A methionine in a loop, just ahead of a short strand, marks the binding site on this target, a DUF4232 domain-containing protein from an unclassified Streptomyces. Every structure here is computed rather than measured, as is every verdict on whether binding rises, falls or holds steady.

The target sequence: MRSAIAACLAVTAWGVTGHRLSFRDGRADDADRVAVGRLCRSALPGSMQLSCGSYGFGDLRYVCPAPRRDDGTCVPTSAVTVRNSGDSSAYVSWIAGPRPGVREQGREQRVSPGREVTLRPGRGRLLFDVTLRGGGDKPSSLEVVRVR

The starting 66-residue minibinder: MLLKIIRSSNKSAVEELIKKFKKPYKKYDSLFPNAYAYYDEDRGIYIMVEYFDGMYYLHFYDKEKQ

Predicted complex (target, then binder):
Amino acid sequence: MRSAIAACLAVTAWGVTGHRLSFRDGRADDADRVAVGRLCRSALPGSMQLSCGSYGFGDLRYVCPAPRRDDGTCVPTSAVTVRNSGDSSAYVSWIAGPRPGVREQGREQRVSPGREVTLRPGRGRLLFDVTLRGGGDKPSSLEVVRVR
Amino acid sequence: MLLKIIRSSNKSAVEELIKKFKKPYKKYDSLFPNAYAYYDEDRGIYIMVEYFDGMYYLHFYDKEKQ
């Protein structure tokens, strides 16, 4: 008889992927949403990119007004500014598109320690991710310094 | 629970990383046609690897926390 555990694992993997995307109703769950001060740190080899949206930054697609102003509605993120908070070069890019199944990656930009880069997905597109690649010999770190 | 996603276009680097997960690939079905799964019982981590548009995506999950 096949183990029920194996079947449960397959179903669970699906549920995990779907659970973090509930922004359709105009209010976002703040537990995993991008915010100023969030960090993305990587010690991966220089051939690998870390998804900061999945690790440290949280969901980058929408921003909600810091003060709950009018209707509490969240809007698509128009820009994210990140700073290289490490002591070595960081290679930063973004992934964006009009919908989850249509994604494009921007060119990597080299960001020296202490410098910033602003990532803009463009009109009609969502910012799905920011990627961090280090040089491979030192840990690298990005900090969110502005979200619009 | 999803722990992180790693991306790479370097097949050899991806294979080296996967080798550190010393588990036979068995009993895991991929629901995506270009995806494979690897399990590390010692760490309680499940890896789903998919290839799309020239890029490998490695999704790391904590199997013990859902």
């Amino acid at each position: 008889m096949r183990s029920a555990i194996a079947a449960c694992l397959a179903v669970t993997a699906w549920g995990v992927t779907g659970h973090r995307l509930s922004f359709r109703d105009g209010r976002a769950d703040d537990a995993d949403r991008v915010a100023v001060g969030r960090l993305c740190r990587s010690a991966l080899p220089g051939s690998m990119q870390l998804s900061c949206g999945s690790y440290g930054f949280g969901d980058l697609r929408y921003v909600c007004p810091a003060p709950r102003r009018d209707d509490g509605t969240c809007v698509p993120t128009s820009a994210v500014t990140v700073r290289n908070s490490g002591d070595s070069s960081a290679y930063v890019s973004w992934i964006a598109g009009p919908r989850p199944g249509v994604r494009e990656q921007g060119r990597e930009q080299r960001v020296s320690p202490g410098r910033e880069v602003t990532l803009r997905p463009g009109r009609g597109r969502l910012l799905f991710d920011v990627t961090l690649r280090g040089g491979g010999d030192k840990p690298s770190s990005l900090e969110v310094v502005r979200v619009r | 629970m999803l722990l992180k996603i790693i991306r790479s276009s370097n097949k050899s680097a991806v294979e080296e990383l996967i080798k550190k997960f010393k588990k036979p690939y068995k009993k895991y079905d991929s629901l995506f046609p270009n995806a494979y799964a690897y399990y590390d019982e010692d760490r309680g981590i499940y890896i789903m690897v998919e290839y799309f548009d020239g890029m490998y995506y490695l999704h790391f999950y904590d199997k013990e926390k859902q």

The binder's first strand pairs with the target's, Ile5 making backbone hydrogen bonds with Ser51 and Arg7 with Gln49. The methionine, target Met48, is contacted by binder Ile6, Ser8 and Leu17. Edits are always to the binder, and each mutant is compared with the template, the best design so far.

What happens with Lys4 to Ala and Lys20 to Asn? Binding is predicted to stay about the same, so the template stands. Lys4 rests on target Leu50 and Tyr55, whereas alanine only grazes Leu50 and Ser54. The pose shifts, bringing helix residue Asn20 against target Arg2, and binder Phe21 and Phe60 against target Leu9, which may offset the loss.

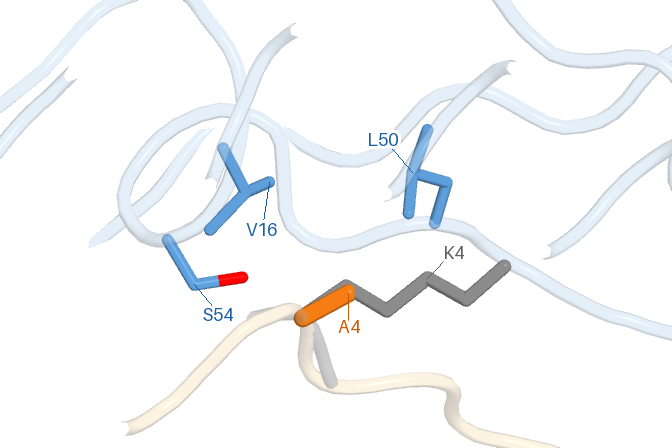
Lys4 to Ala near target Val16, Leu50 and Ser54, with the old side chain gray, the new one orange and target residues blue. Dashes in these pictures mark polar contacts in a single prediction; the text goes by what most predictions agree on, which may be fewer bonds.

How does a mutant with Leu3 to Asp and Gln66 to Asn fare? It is predicted to weaken binding. Position 3, in the first strand, only brushes target Ser54 and Tyr55 before and after, and the terminal position 66 makes no lasting contact. The pose shifts, but the contacts do not explain the decline.

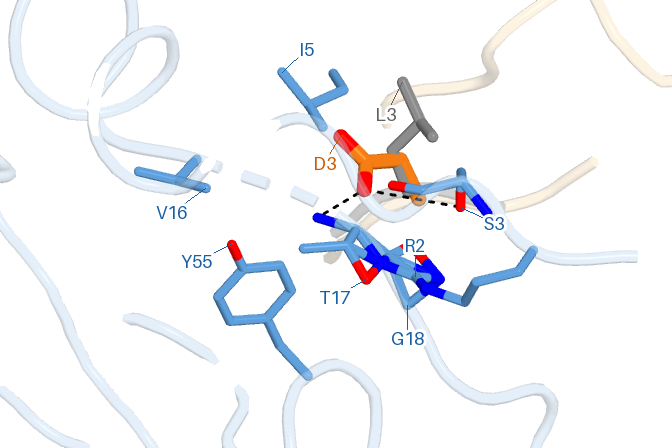
Leu3 to Asp near target Val16, Thr17 and Tyr55.

What follows from Ile6 to Leu, Arg7 to Asn and Leu17 to Met? Together they are predicted to weaken binding greatly, leaving no reliable pose. Ile6 lies against target Leu44 and Met48, Leu17 reaches Met48 from the helix, and Arg7 hydrogen-bonds to target Gln49 and Gln105. Disturbing this cluster probably undermines the strand pairing, though no single edit can be blamed.

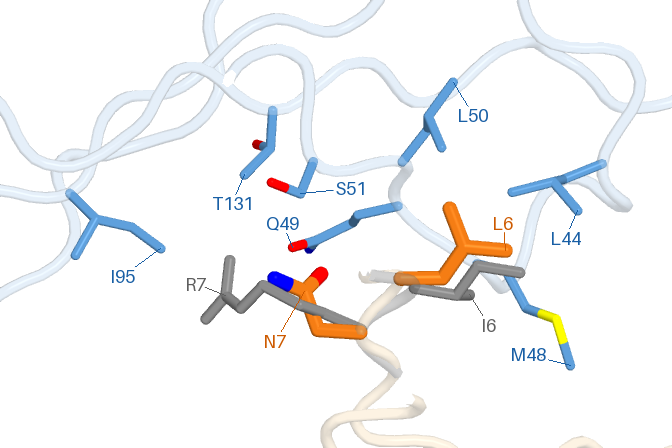
Arg7 to Asn and Ile6 to Leu near target Leu44, Met48 and Gln49.

What about Ala13 to Ser, Leu31 to Gln and Tyr61 to Phe? Predicted binding is essentially unchanged. In the helix, Ala13 skims target Ser47 and Met48, and the similarly small serine hydrogen-bonds to Ser47. As the pose shifts, position 61 in the fifth strand trades a faint touch on target Val16 for packing on Trp14. Loop position 31 stays off the interface.

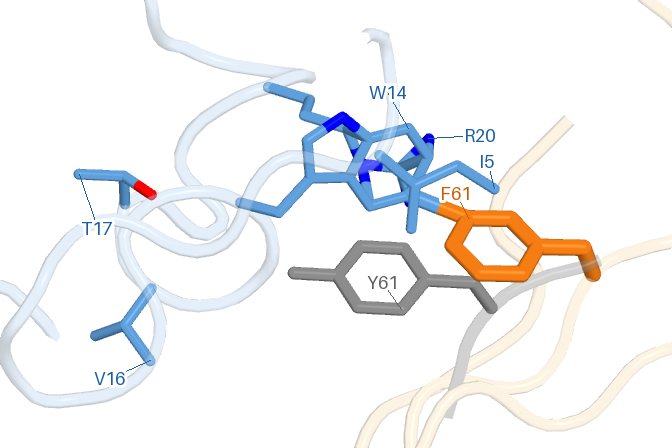
Tyr61 to Phe near target Trp14 and Val16.

Where do Leu2 to Glu, Leu17 to His and Tyr61 to Val lead? This mutant is predicted to weaken binding sharply and has no dependable pose. Leu2 and Tyr61 only graze the target, so a plausible cause is polar histidine replacing the leucine against target Met48.

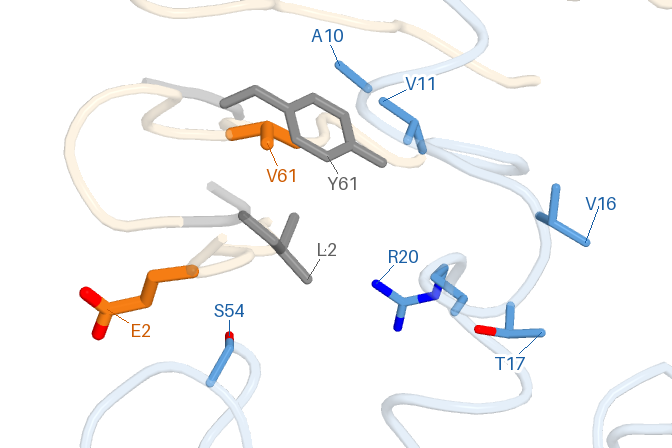
Tyr61 to Val and Leu2 to Glu near target Val16, Arg20 and Ser54.

What is the effect of Lys4 to Glu with Tyr28 to Trp? Predicted binding falls steeply, and no placement is convincing. Loop residue Tyr28 has no steady target contact. Since an alanine mutant at position 4 holds level, a carboxylate beside target Leu50 and Tyr55 may matter more than the missing lysine, although tryptophan could also disturb the fold.

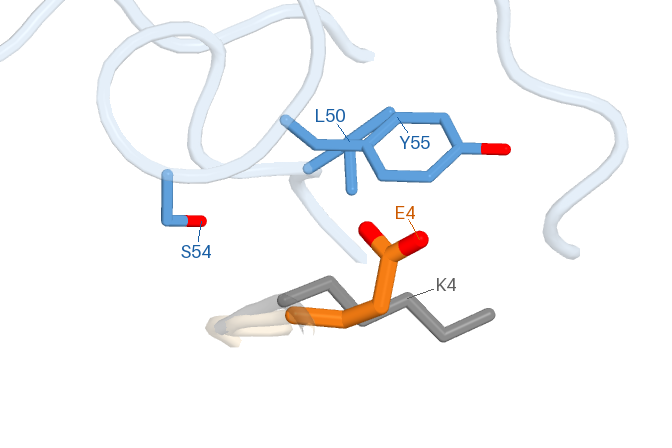
Lys4 to Glu near target Leu50 and Tyr55.

How do Leu2 to Phe and Leu31 to Gln turn out? They are predicted to weaken binding. Leu2, near the start of the chain, scarcely meets target Ser54, while phenylalanine packs against both Ser54 and Arg20 in a shifted pose. Position 31 remains out of contact. The added packing leaves the loss unexplained.

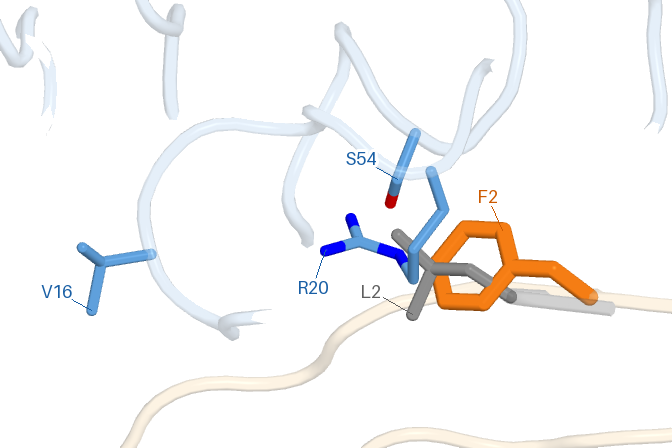
Leu2 to Phe near target Arg20 and Ser54.

What comes of Leu3 to Pro and Lys4 to Phe? The pair is predicted to weaken binding markedly. The binder adopts a different pose, with Pro3 on target Phe23 and Phe4 on Thr12 and Tyr55, no longer on Leu50. Proline lacks a backbone NH and may distort the pairing strand.

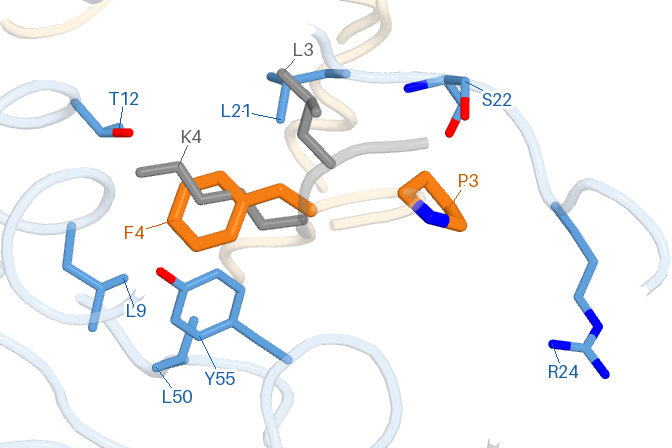
Lys4 to Phe and Leu3 to Pro near target Thr12, Leu50 and Tyr55.

What do Leu3 to Asp, Ala13 to Val and Tyr61 to Asp do? They are predicted to weaken binding severely, with no trustworthy pose. All three original residues touch the target only lightly. Asp3 has already appeared in a poorer mutant, and branched valine may crowd target Ser47 and Met48.

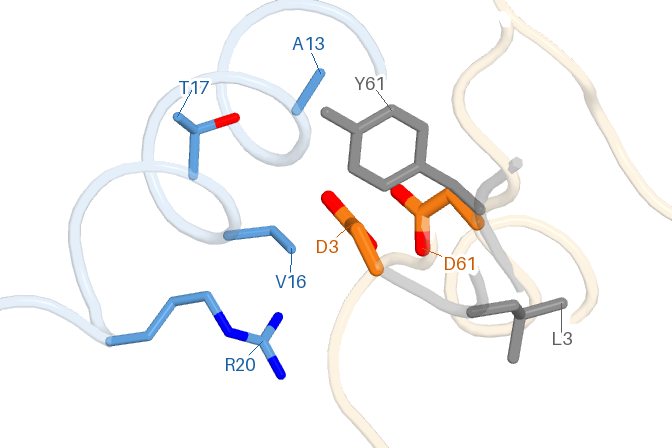
Leu3 to Asp and Tyr61 to Asp near target Val16, Thr17 and Arg20.

What results from Ala13 to Phe, Tyr46 to Trp and Gln66 to Met? A large drop in binding is predicted, and the pose becomes uncertain. Only Ala13 originally touches the target, so a ring may not fit beside Ser47 and Met48. Tryptophan could also strain the binder's fourth strand.

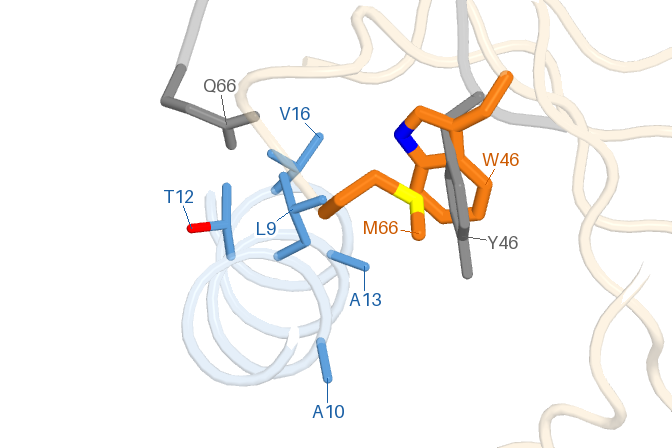
Gln66 to Met and Tyr46 to Trp near target Leu9, Thr12 and Val16.

How does the binder respond to Arg7 to Met, Phe21 to Tyr and Lys65 to Ile? This mutant is predicted to strengthen binding and becomes the template. Methionine gives up arginine's side-chain hydrogen bonds and its contact with target Ile95, but keeps the backbone bond to Gln49 and packs on Gln49, Ser51 and Thr131. A long, uncharged chain may suit this strand surface. The other edited positions make no steady contact, but the gain cannot be assigned to Met7 alone. The pose also shifts, placing binder Phe32 on target Thr12.

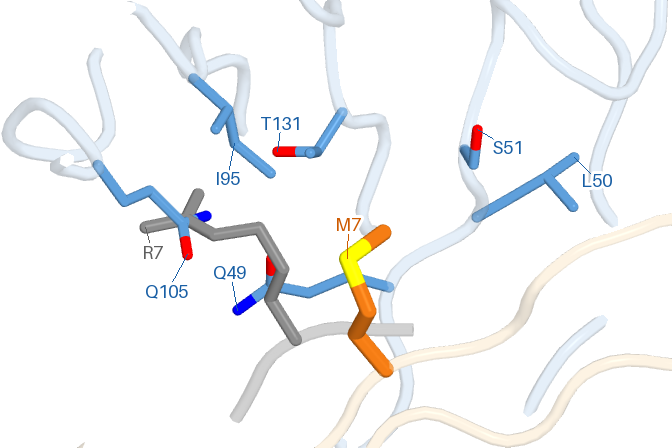
Arg7 to Met near target Gln49, Ser51 and Thr131.

What happens with Leu2 to Lys and Ala13 to Tyr? Binding is predicted to weaken greatly, without a credible pose. Leu2 now rests on target Thr17, a contact lysine may upset. Tyrosine again puts bulk near target Ser47 and Met48, where only alanine and serine have appeared tolerable.

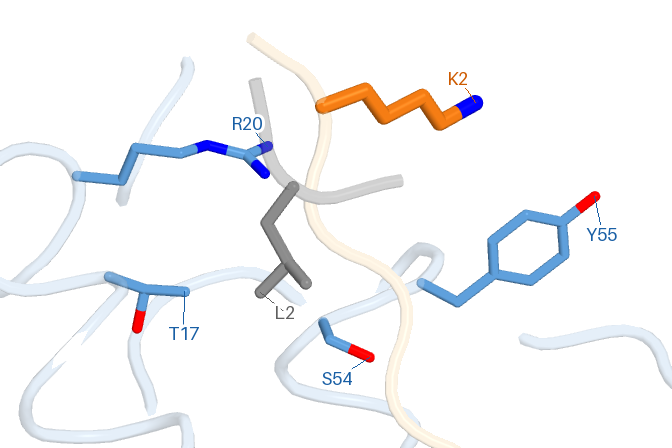
Leu2 to Lys near target Thr17 and Arg20.

What about Ile6 to Leu with Tyr57 to Arg? These edits are predicted to weaken binding drastically, and the pose is unresolved. Leucine branches differently from isoleucine and may fit target Leu44 and Met48 less well. Arginine also removes a fifth-strand ring that lies on target Trp14.

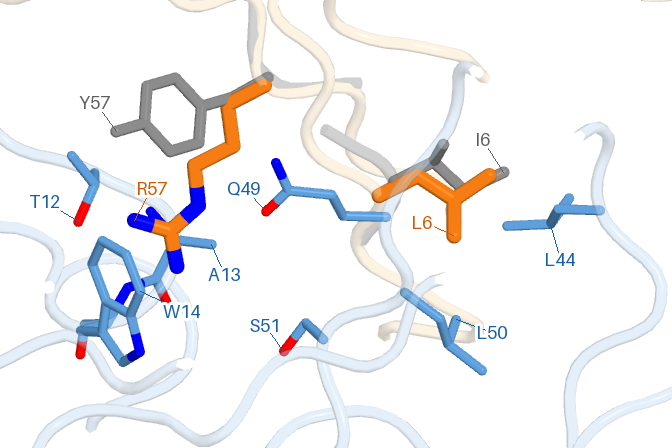
Ile6 to Leu and Tyr57 to Arg near target Trp14 and Leu44.

How do Leu2 to Met, Ile6 to His and Phe52 to Asn fare? Predicted binding is far weaker, with no reliable placement. Histidine brings polarity to target Leu44 and Met48, and asparagine removes a fourth-strand ring from target Ala10 and Arg103. Either could be responsible, as could the edit beside target Thr17.

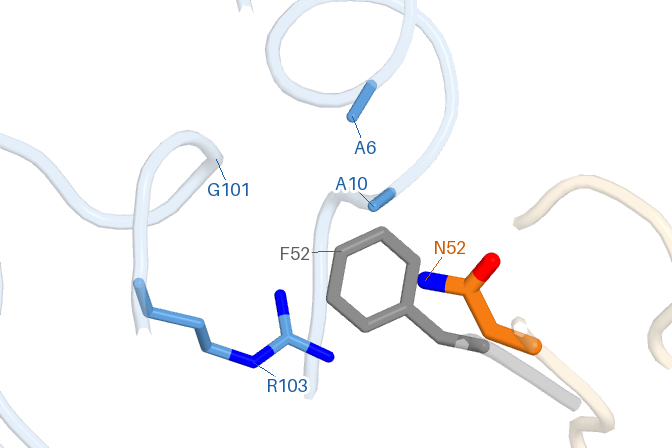
Phe52 to Asn near target Ala10 and Arg103.

What follows from Ser8 to Gln and Tyr57 to Gly? They are predicted to weaken binding substantially, leaving the pose in doubt. Ser8 hydrogen-bonds to the backbone of target Ser47 and touches Met48, an arrangement glutamine may be too long to keep. Glycine offers no side chain to target Trp14 and may loosen the binder's sheet.

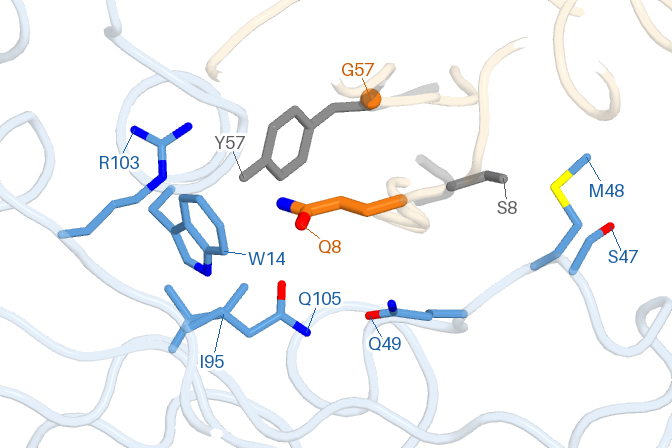
Ser8 to Gln and Tyr57 to Gly near target Trp14, Ser47 and Met48.

What do Tyr57 to Glu and His59 to Tyr do? The pair is predicted to strengthen binding, and this mutant becomes the template. Where Tyr57 lay on target Trp14, glutamate packs on His19 and hydrogen-bonds to the backbone of His19 and Arg20. His59 barely reached target Ala13, but tyrosine packs on Leu21 and bonds to its backbone. The shifted pose loses the contact of binder Phe32 with Thr12, while binder Leu2 and Ile5 gain target Phe23. The two edits seem to secure this target loop through its exposed backbone, though their shares are unknown.

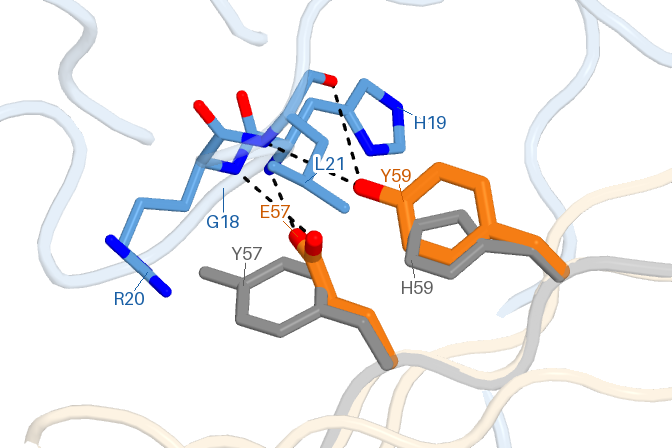
Tyr57 to Glu and His59 to Tyr near target His19, Arg20 and Leu21.

This mutant is the best overall, carrying Arg7 to Met, Phe21 to Tyr, Tyr57 to Glu, His59 to Tyr and Lys65 to Ile. It has a confidently modelled interface and is predicted to bind far more strongly than the starting design.

Its sequence: MLLKIIMSSNKSAVEELIKKYKKPYKKYDSLFPNAYAYYDEDRGIYIMVEYFDGMYELYFYDKEIQ

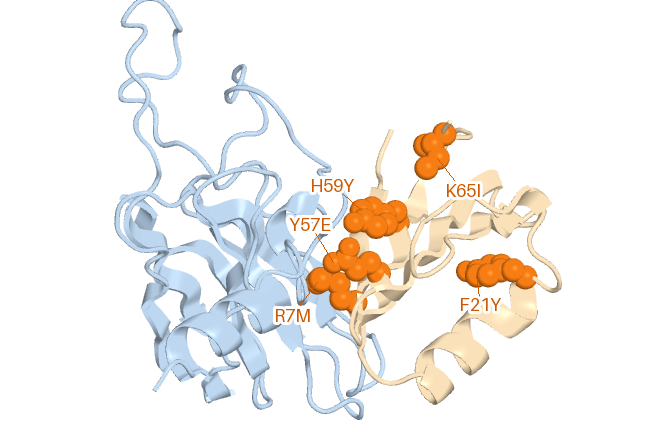
The whole final complex, with the target pale blue, the binder pale orange and side chains that differ from the start as orange spheres.

The predictions favor a binder strand paired with target Gln49 and Ser51 through positions 5 and 7, with a long, uncharged side chain such as methionine at 7. Around target Met48, they favor hydrophobic Ile6 and Leu17, a short hydrogen-bonding Ser8, and a small residue at 13. On the target loop from His19 to Leu21, they favor Glu57 and Tyr59 as partners for the backbone, supported by binder Glu50 in a salt bridge with Arg20, binder Met48 against Leu21, and binder Phe52 against Val16 and Arg20.

The predictions disfavor bulk at binder position 13, replacement of Ile6, aspartate or proline at 3, glutamate or phenylalanine at 4, and polar substitutes for Leu17 or Phe52. Each of these was tried alongside other edits, so the individual cautions remain inferences.